Fitting an antibody to the RAMA domain of ANKRD31

An aspartate on a helix is the most distinctive residue of this site on the RAMA domain of human ankyrin repeat domain-containing protein 31. In the starting antibody Fv, light-chain asparagines and tryptophans surrounded it, while the heavy chain covered nearby leucines, tyrosines and loops. All structures and outcomes here were computed, not measured.

Target sequence: KKALNYSTAPKKKCIQIKDLILLGRINPGNNILEFKTQETTHKASILLNGKLKVESGQIYKNPVTWLKDLLGGNSYVTWNYAWSKVTYLGKELLRY

Starting design: VH: QVQLVQSGAEVKKPGASVKVSCKASGYTFDGYSDHWVRQAPGQGLEWMGRIVYYDGHTKYAPRLQDRVTMTRDTSTSTVYMELSSLRSEDTAVYYCARWTTIAKPYWGQGTTVTVSS VL: DVVMTQSPLSLPVTLGQPASISCKSSQSLVNENGNNWLNWFQQRPGQSPRRLIYWASNRDSGVPDRFSGSGSGTDFTLKISRVEAEDVGVYYCMQDLHAPLTFGQGTRLEIK

Modelled complex:
């Protein structure tokens, strides 16, 4: 049950935005991703290559790197956290 | 309205421990970190460490890591900072602060801890 | 540890005049995404600290626009365009890119 035995096999990648695009489950689009904090809903566009672009023009590799900037330089942001909290068309990324 | 309320002032002898609480109200977002910062009388600010609320992941200042422990109780929206093996130089006001990068921090009112013989 | 050095440490200013505080870091504060992880805090007498600026130049909500931050890499400046009586206090720069988070020594702003 421990992930240690899985680390010796070449498999088990966390799904990425680009994978969901290739599977046809989500599409690139302007300001189509949302992340709500206490005060604000932050938005990001999905680019054709699966990267994220925010209103300032800043480019992020994925939702984890986006949330790390939003939450703090010494924050601890996991894939599960980011994918459970960022939404596409009102649903958590995790559900696609 | 977001409010962070800290436990009251403490007077301790050298060698003792102190545990300061910081209770939040009006805050429902869980992606923040709670930081502890202290200020000795007439001195500047010193970062002690932080705890990530959603999973309890901690990071401490190396100077203090052998003596400090931070925990949280999600059922009461309370974080704790415990400092052991107290010395006179630990006399300070201890602040909790909750923030993310792009949202302004919320600070507790401060807790005075006095360490004297 | 990243050492944050402020100057001046004492800053007497005439009301209505500008003020400027320098902060230098011993390491670059630019992260992989190009943001400068430098903050400015204000601590009024008897109060908890309050953040004014994050990412070197972004004002927090409710912070008057007479406060501005600039700089990049290792050299940063906080400016107050016209000092008001309520600006009395101690100002700290702080970096939050590298653990442990570190503050400058503080600059005490006083009205002449």
């Amino acid at each position: 049950k421990k992930a240690l035995n899985y680390s010796t096999a070449p498999k088990k990648k966390c799904i990425q935005i680009k994978d969901l695009i290739l599977l046809g489950r989500i599409n690139p689009g302007n300001n189509i991703l949302e992340f709500k904090t206490q005060e604000t809903t932050h938005k990001a566009s999905i680019l054709l290559n699966g990267k994220l672009k925010v209103e300032s023009g800043q480019i992020y590799k994925n939702p984890v790197t986006w949330l790390k900037d939003l939450l703090g330089g010494n924050s601890y942001v996991t894939w599960n956290y980011a994918w459970s909290k960022v939404t596409y068309l009102g649903k958590e990324l995790l559900r696609y | 309205q977001v409010q962070l309320v800290q436990s009251g002032a403490e007077v301790k002898k050298p060698g003792a421990s102190v545990k300061v609480s910081c209770k939040a109200s009006g805050y429902t977002f869980d992606g923040y970190s709670d930081h502890w910062v202290r200020q000795a009388p007439g001195q500047g600010l010193e970062w002690m460490g932080r705890i990530v609320y959603y999973d309890g992941h901690t990071k401490y200042a190396p100077r203090l890591q052998d003596r400090v422990t931070m925990t949280r109780d999600t059922s009461t929206s309370t974080v704790y900072m415990e400092l052991s093996s107290l010395r006179s130089e630990d006399t300070a006001v201890y602040y909790c602060a909750r923030w993310t990068t792009i949202a302004k921090p919320y600070w507790g009112q401060g807790t005075t801890v006095t360490v004297s013989s | 540890d990243v050492v944050m050095t402020q100057s001046p440490l004492s800053l007497p200013v005439t009301l209505g005049q500008p003020a400027s505080i320098s902060c230098k870091s011993s390491q670059s504060l630019v992260n992989e995404n190009g943001n400068n992880w430098l903050n400015w805090f204000q601590q009024r007498p008897g109060q908890s600290p309050r953040r004014l600026i994050y990412w070197a130049s972004n004002r927090d909500s409710g912070v008057p626009d007479r406060f501005s931050g600039s700089g990049s890499g290792t050299d940063f400046t906080l400016k107050i365009s016209r000092v008001e009586a309520e600006d009395v206090g101690v100002y700290y720069c702080m970096q939050d890119l590298h653990a442990p988070l570190t503050f400058g020594q503080g600059t005490r702003l006083e009205i002449k």

Numbering runs sequentially along each chain, not by an antibody scheme, and the aspartate is target D69. Each round applied one or more substitutions to the best design so far, called the reference.

In round 1, the heavy-chain T100->L variant was predicted to recognize the target better. In CDR-H3, threonine had rested against target L71, whereas leucine reached both L71 and T37. Heavy-chain I102 also gained a backbone hydrogen bond to target L70. A larger nonpolar side chain probably filled this patch better, and the variant became the reference.

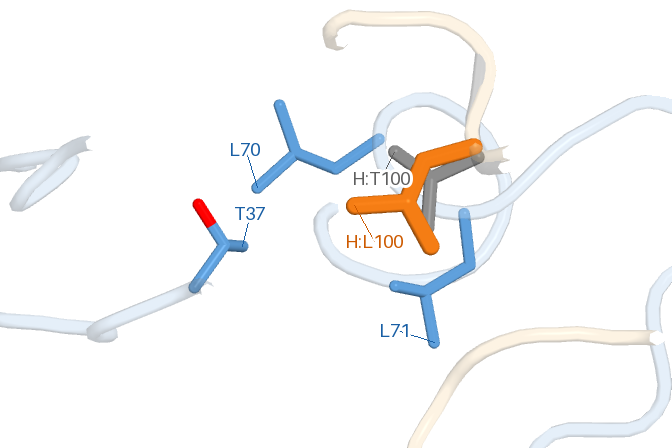
Heavy-chain T100->L, with the old side chain in gray, the new one in orange and target T37, L70 and L71 in blue. Here and below, any dashes link polar atoms that lie close in one sampled model; the discussion ignores those that don't recur across predictions.

Taken alone, round 2's heavy-chain L100->N may well have bound less tightly than the reference, by the prediction. Asparagine kept the contact with target L71 but lost T37, and heavy-chain I102 lost its new backbone bond. Since asparagine is close to leucine in size, its polarity was the likely problem.

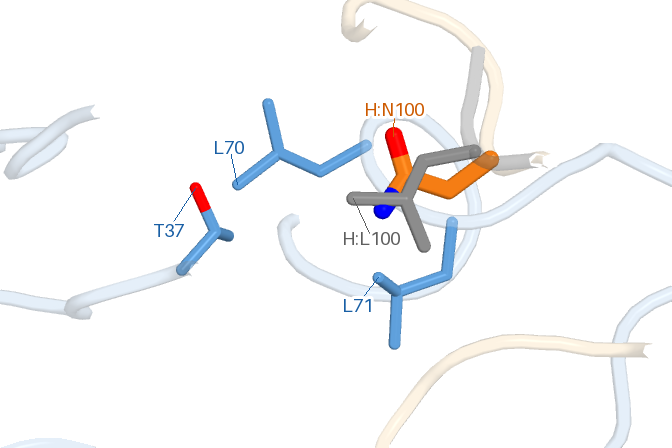
Heavy-chain L100->N beside target T37, L70 and L71.

In round 3, heavy-chain D55->N + H57->Y + L100->Q compromised predicted affinity. In CDR-H2, N55 largely withdrew from target Y76, while Y57 lay against it as histidine had. Heavy-chain Q100 kept target L71 and traded the T37 contact for a hydrogen bond to E39. This round alone could not apportion the loss.

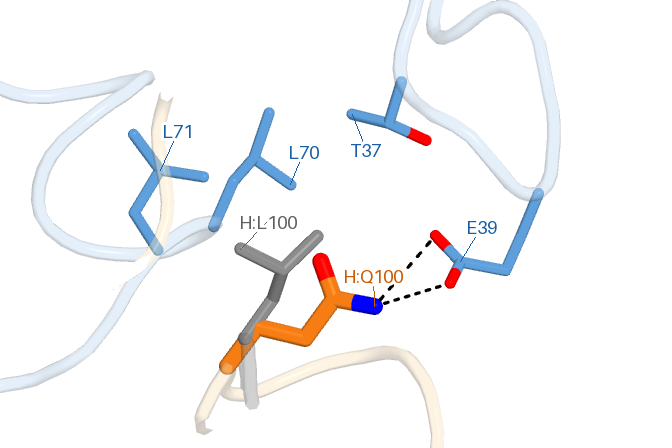
Heavy-chain L100->Q with target T37, E39, L70 and L71.

Round 4 isolated heavy-chain L100->Q, and its effect on modelled binding was negative. Glutamine only grazed target T37 and L71, where leucine had sat snugly, and heavy-chain G26 and T28 lost backbone hydrogen bonds to target Q38. Again an amide seemed a poor replacement for hydrocarbon, and L100 stayed.

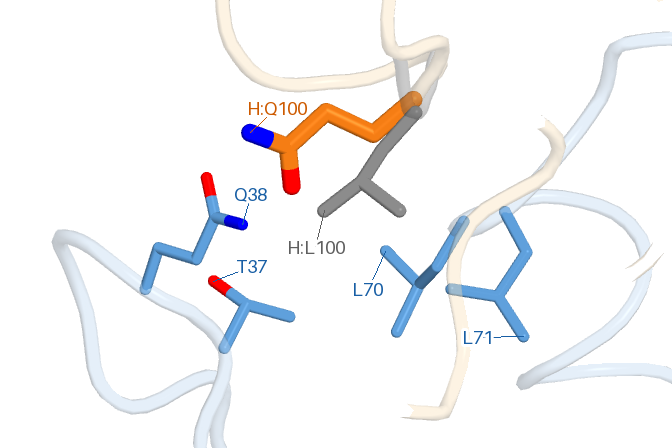
Heavy-chain L100->Q with target T37, Q38, L70 and L71.

Given light-chain N35->H in round 5, the model expected diminished binding. This CDR-L1 asparagine had hydrogen-bonded to both target Q58 and D69, but histidine engaged only Q58. Its ring may have been unable to bridge the pair, leaving the aspartate short of a partner.

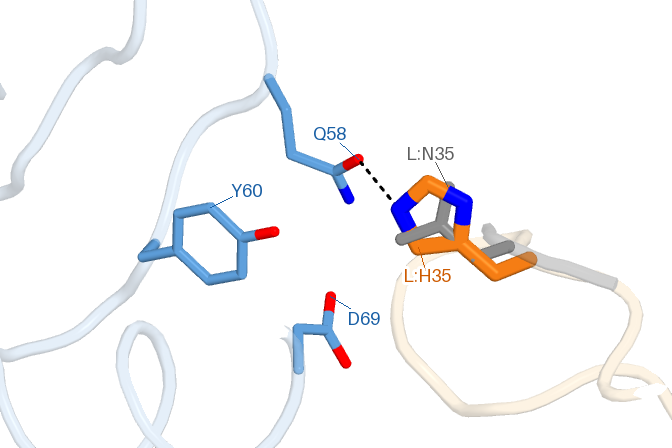
Light-chain N35->H near target Q58, Y60 and D69.

Round 6's variant, heavy-chain Y54->R + L100->T + P105->D, was expected to bind more weakly than the reference. Arginine kept the tyrosine's contacts with target Y76 and Y81 but lost its bond to the T78 backbone. Threonine gave up target T37, and position 105 had no lasting contact before or after. Undoing round 1 plausibly contributed, though the substitutions were not separated here.

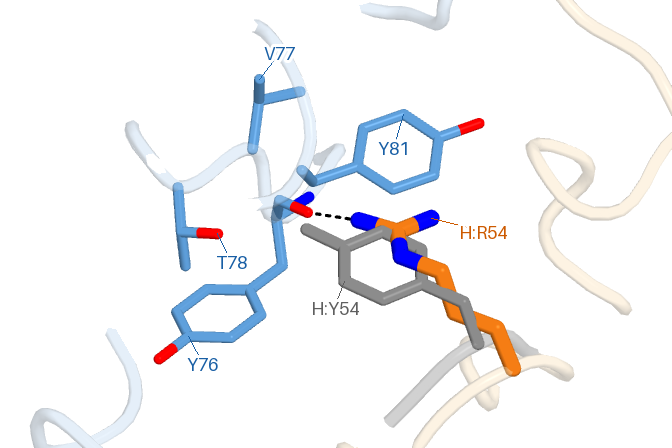
Heavy-chain Y54->R beside target Y76, V77, T78 and Y81.

In round 7's heavy-chain K59->Q variant, predicted recognition was intact. Lysine had only brushed target N74 from CDR-H2, and glutamine formed a hydrogen bond to it. Meanwhile, heavy-chain Y54 lost its bond to target T78, and heavy-chain L100 slipped off target T37. Gains and losses may have cancelled, and the substitution was not kept.

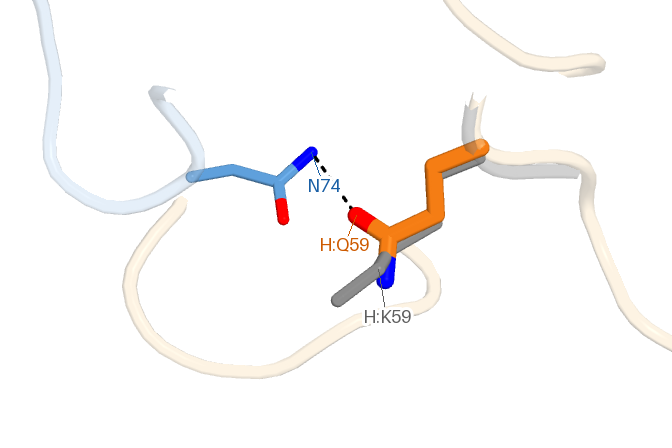
Heavy-chain K59->Q next to target N74.

By itself, light-chain A99->T in round 8 may well have bound as tightly as the reference, according to the model. Both side chains merely skimmed target N74 from CDR-L3, suggesting a peripheral position with room for a small change. Some heavy-chain contacts rearranged without net benefit, and the reference stood.

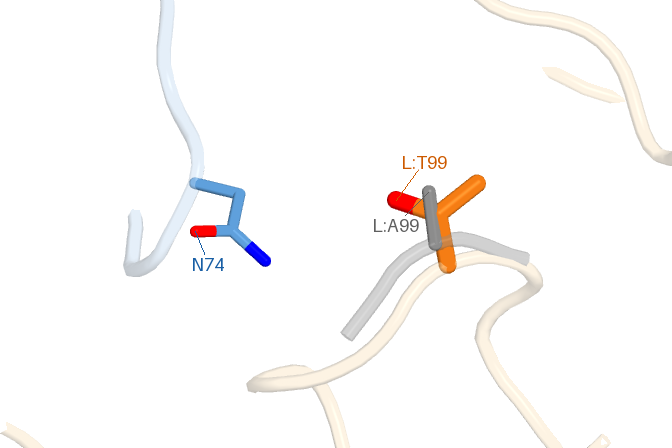
Light-chain A99->T next to target N74.

Round 9's light-chain D96->Y severely compromised predicted affinity. Aspartate and tyrosine alike made only glancing contact with target G73 and N74, so direct contacts do not explain the size of the drop. Heavy-chain I102 lost its backbone bond to target L70, and the bulky ring in CDR-L3 may have disturbed neighboring loops.

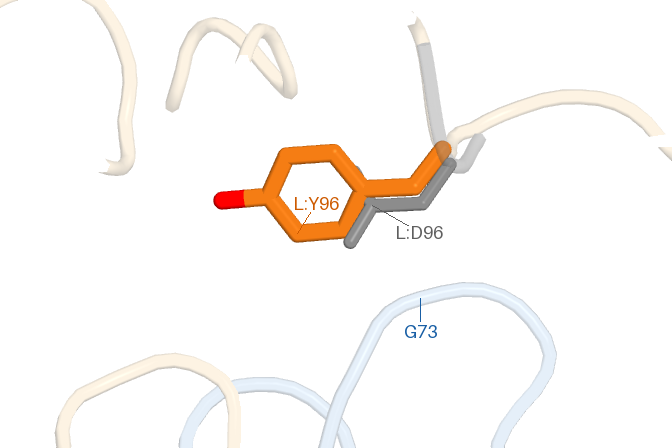
Light-chain D96->Y beside target G73.

In round 10, the computed effect of heavy-chain Y54->R on binding was negative. Arginine still leaned on target Y81, but it lost the tyrosine's bonds to the Y76 and T78 backbone and brought positive charge close to target K85. Heavy-chain D30 also lost its salt bridge to K85 and its hydrogen bond to Y81. Repulsion and the disruption of this network could both have contributed.

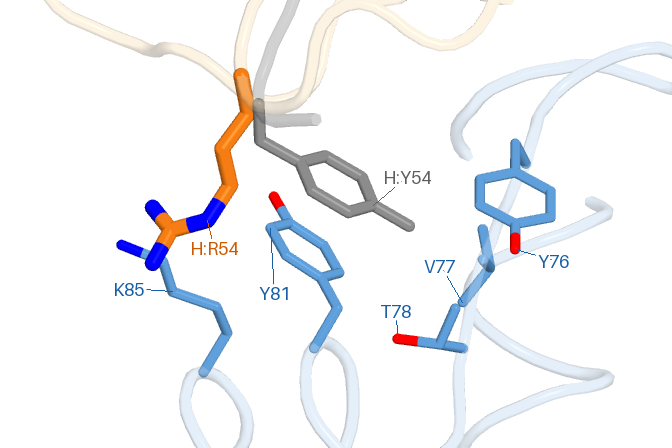
Heavy-chain Y54->R with target Y76, V77, T78, Y81 and K85.

Given heavy-chain D34->N + H57->Y + A103->H in round 11, the model expected unaltered binding. Position 34 still made no lasting contact, position 57 stayed against target Y76, and H103 reached target E39, which alanine had not. Heavy-chain R98 gained a salt bridge to E39, but heavy-chain Y54 lost its bonds to the target backbone. The trade appeared even, and none of these substitutions was carried forward.

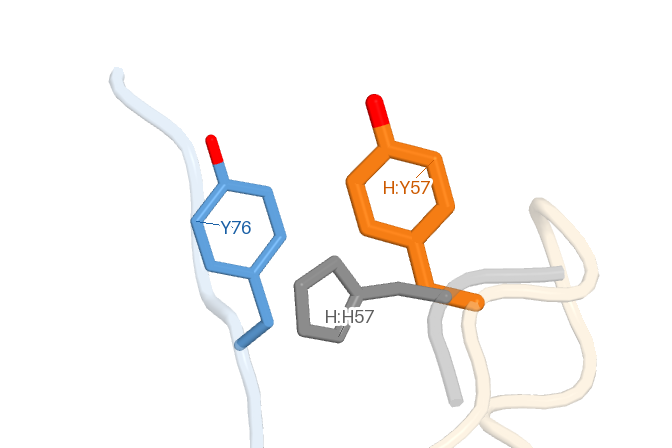
Heavy-chain H57->Y beside target Y76.

Round 12 combined heavy-chain Y54->F + heavy-chain H57->L + light-chain N33->L, and was expected to give far weaker binding than the reference. The model could not place this antibody reliably, so there were no new contacts to read. Gone were the tyrosine hydroxyl, the histidine against target Y76, and an amide that had bonded to target D69. Stripping out polar groups may have been costly, but no single substitution could be blamed.

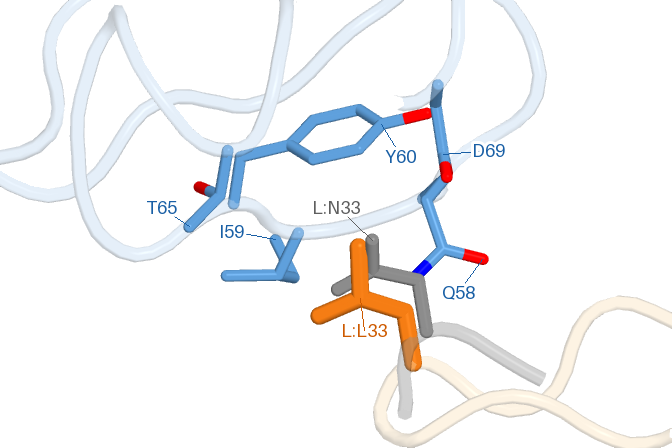
Light-chain N33->L with target Q58, I59, Y60, T65 and D69.

In round 13, with heavy-chain Y27->N + light-chain N35->T + light-chain W37->H, predicted recognition was better. N27 gave up most of the tyrosine's contact with target Q38. T35 preserved the hydrogen bonds to target Q58 and D69 and also nestled against D69. H37 exchanged tryptophan's broad contact with target D69, G72 and G73 for a hydrogen bond to D69. Better pairing of the aspartate is a plausible explanation, though no substitution was isolated. All three entered the new reference.

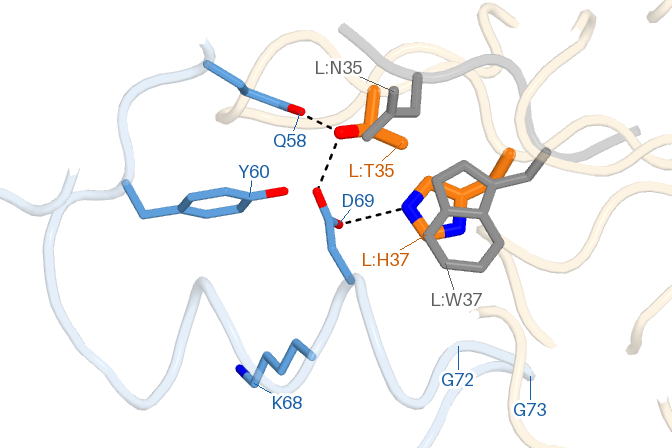
Light-chain N35->T + W37->H with target Q58, Y60, K68, D69, G72 and G73.

Taken alone in round 14, heavy-chain H57->Y may well have bound less tightly than this reference, the model suggested. Either ring lay against target Y76, so that contact does not explain the result. Heavy-chain V52 came away from Y76 and heavy-chain H35 from target G73, hinting that the larger ring shifted its surroundings. Histidine stayed.

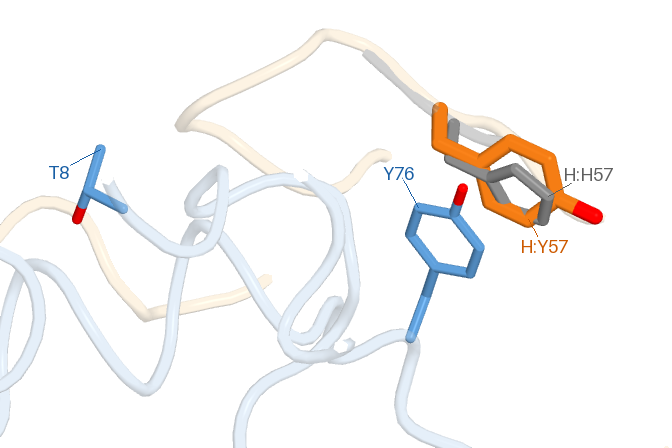
Heavy-chain H57->Y with target T8 and Y76.

In round 15, heavy-chain G26->S + heavy-chain I102->G + light-chain A99->S badly compromised modelled affinity. Glycine at 102 kept the backbone bond to target L70 but had no side chain to cover H42 and L70 as isoleucine had. S26 bonded to target Q38 through its side chain instead of its backbone, and S99 remained at the fringe of target N74. Lost packing and a floppier CDR-H3 were plausible causes, as was the change at position 26.

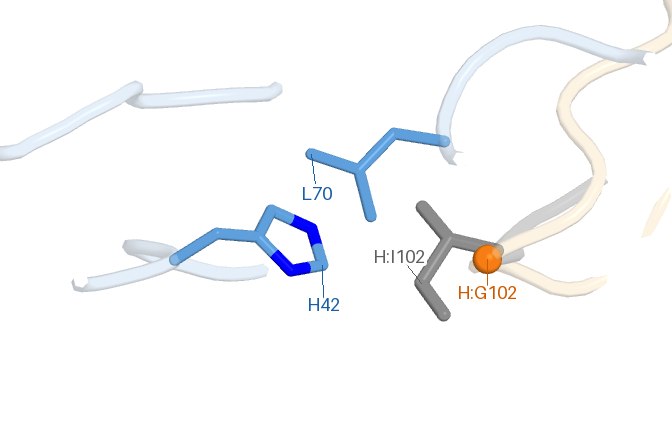
Heavy-chain I102->G beside target H42 and L70.

The predicted effect of round 16's heavy-chain G26->Q on binding was strongly negative. The glycine's backbone bond to target Q38 disappeared, the antibody shifted on the target, and heavy-chain F29 lost its hold on target F35, T37 and Q38. Glycine can adopt backbone shapes that other residues resist, and CDR-H1 may have needed one to seat F29.

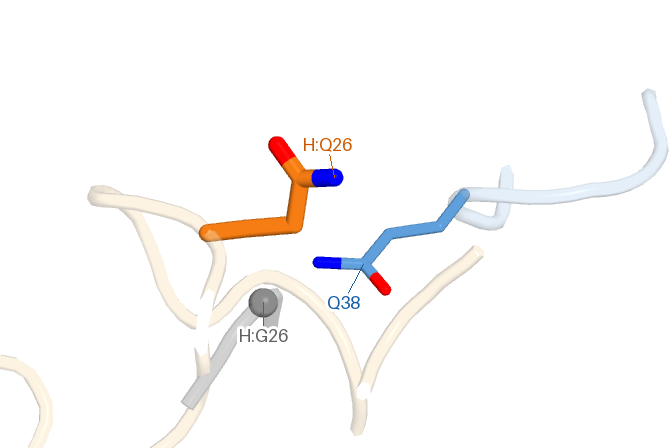
Heavy-chain G26->Q next to target Q38.

Given light-chain H37->Y in round 17, the model expected improved binding. Tyrosine kept the histidine's hydrogen bond to target D69, pressed against that residue, and added a bond to the backbone of target K68. It seemed to unite some of tryptophan's packing with histidine's polar contact. Heavy-chain T28 and F29 also regained bonds to target Q38, and this variant became the reference.

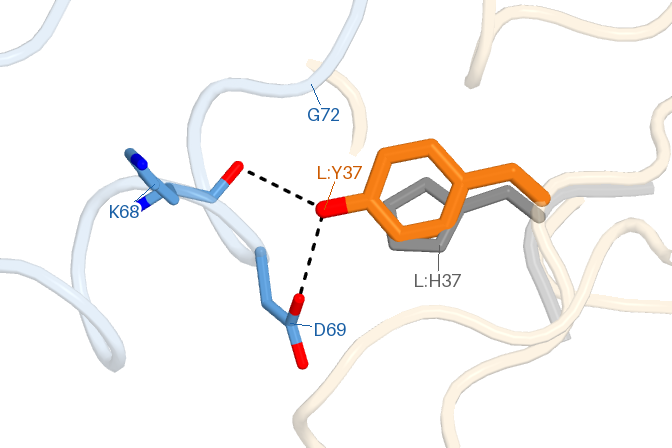
Light-chain H37->Y with target K68, D69 and G72.

Round 18 put heavy-chain Y54->R into this background, and the variant was expected to bind on par with the reference. Arginine again kept target Y81, lost the Y76 backbone bond and sat near K85. Unlike in round 10, the tyrosine had no bond to target T78 to lose, and heavy-chain D30 appeared to keep its partners, which may explain the milder result. The nearby like charge was apparently not decisive by itself. Tyrosine was retained.

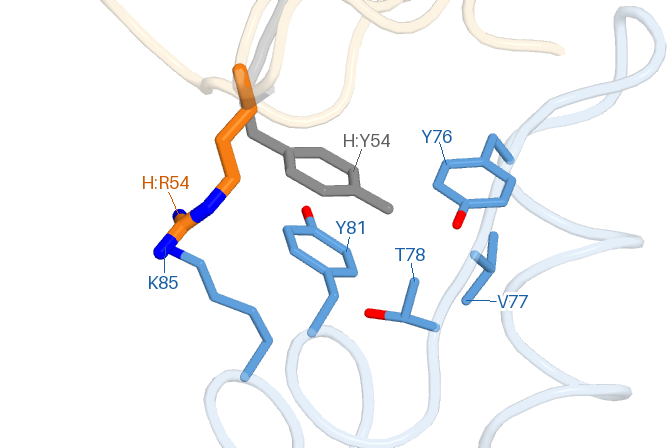
Heavy-chain Y54->R among target Y76, V77, T78, Y81 and K85.

The best design overall came from round 17. Relative to the start, it carried heavy-chain Y27->N + T100->L and light-chain N35->T + W37->Y. Its predicted binding was far better than the starting design's, and its interface was modelled with confidence.

Final design: VH: QVQLVQSGAEVKKPGASVKVSCKASGNTFDGYSDHWVRQAPGQGLEWMGRIVYYDGHTKYAPRLQDRVTMTRDTSTSTVYMELSSLRSEDTAVYYCARWLTIAKPYWGQGTTVTVSS VL: DVVMTQSPLSLPVTLGQPASISCKSSQSLVNENGTNYLNWFQQRPGQSPRRLIYWASNRDSGVPDRFSGSGSGTDFTLKISRVEAEDVGVYYCMQDLHAPLTFGQGTRLEIK

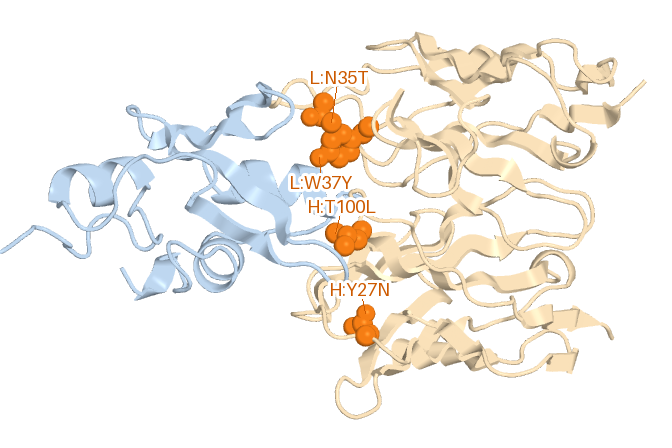
The whole final complex, with the target in pale blue, the binder in pale orange and side chains that differ from the start as orange spheres.

For this target, the predictions favor a binder that surrounds D69 with close-fitting hydrogen-bond donors. Light-chain N31, N33, T35 and Y37 supplied them, with light-chain W55 packed alongside. A compact polar residue bridging target Q58 and D69 suited light-chain position 35, and tyrosine outdid histidine at 37. Over target T37, H42, L70 and L71, the predictions favor aliphatic side chains, most clearly heavy-chain L100 and probably I102. They also favor keeping heavy-chain G26, in the loop that bonded to target Q38 and laid F29 across F35 through Q38. Heavy-chain D30 supplied an acid opposite target K85, while heavy-chain Y54 and H57 set rings against target Y81 and Y76.

The predictions argue against polar residues at heavy-chain 100, glutamine at heavy-chain 26, tyrosine at heavy-chain 57, histidine at light-chain 35 and tyrosine in place of light-chain D96. Arginine at heavy-chain 54 was neutral at best. New polar contacts to target E39 or N74 did not by themselves signal a gain. The favored designs filled the nonpolar patch at L71 and tightened the polar cradle around D69.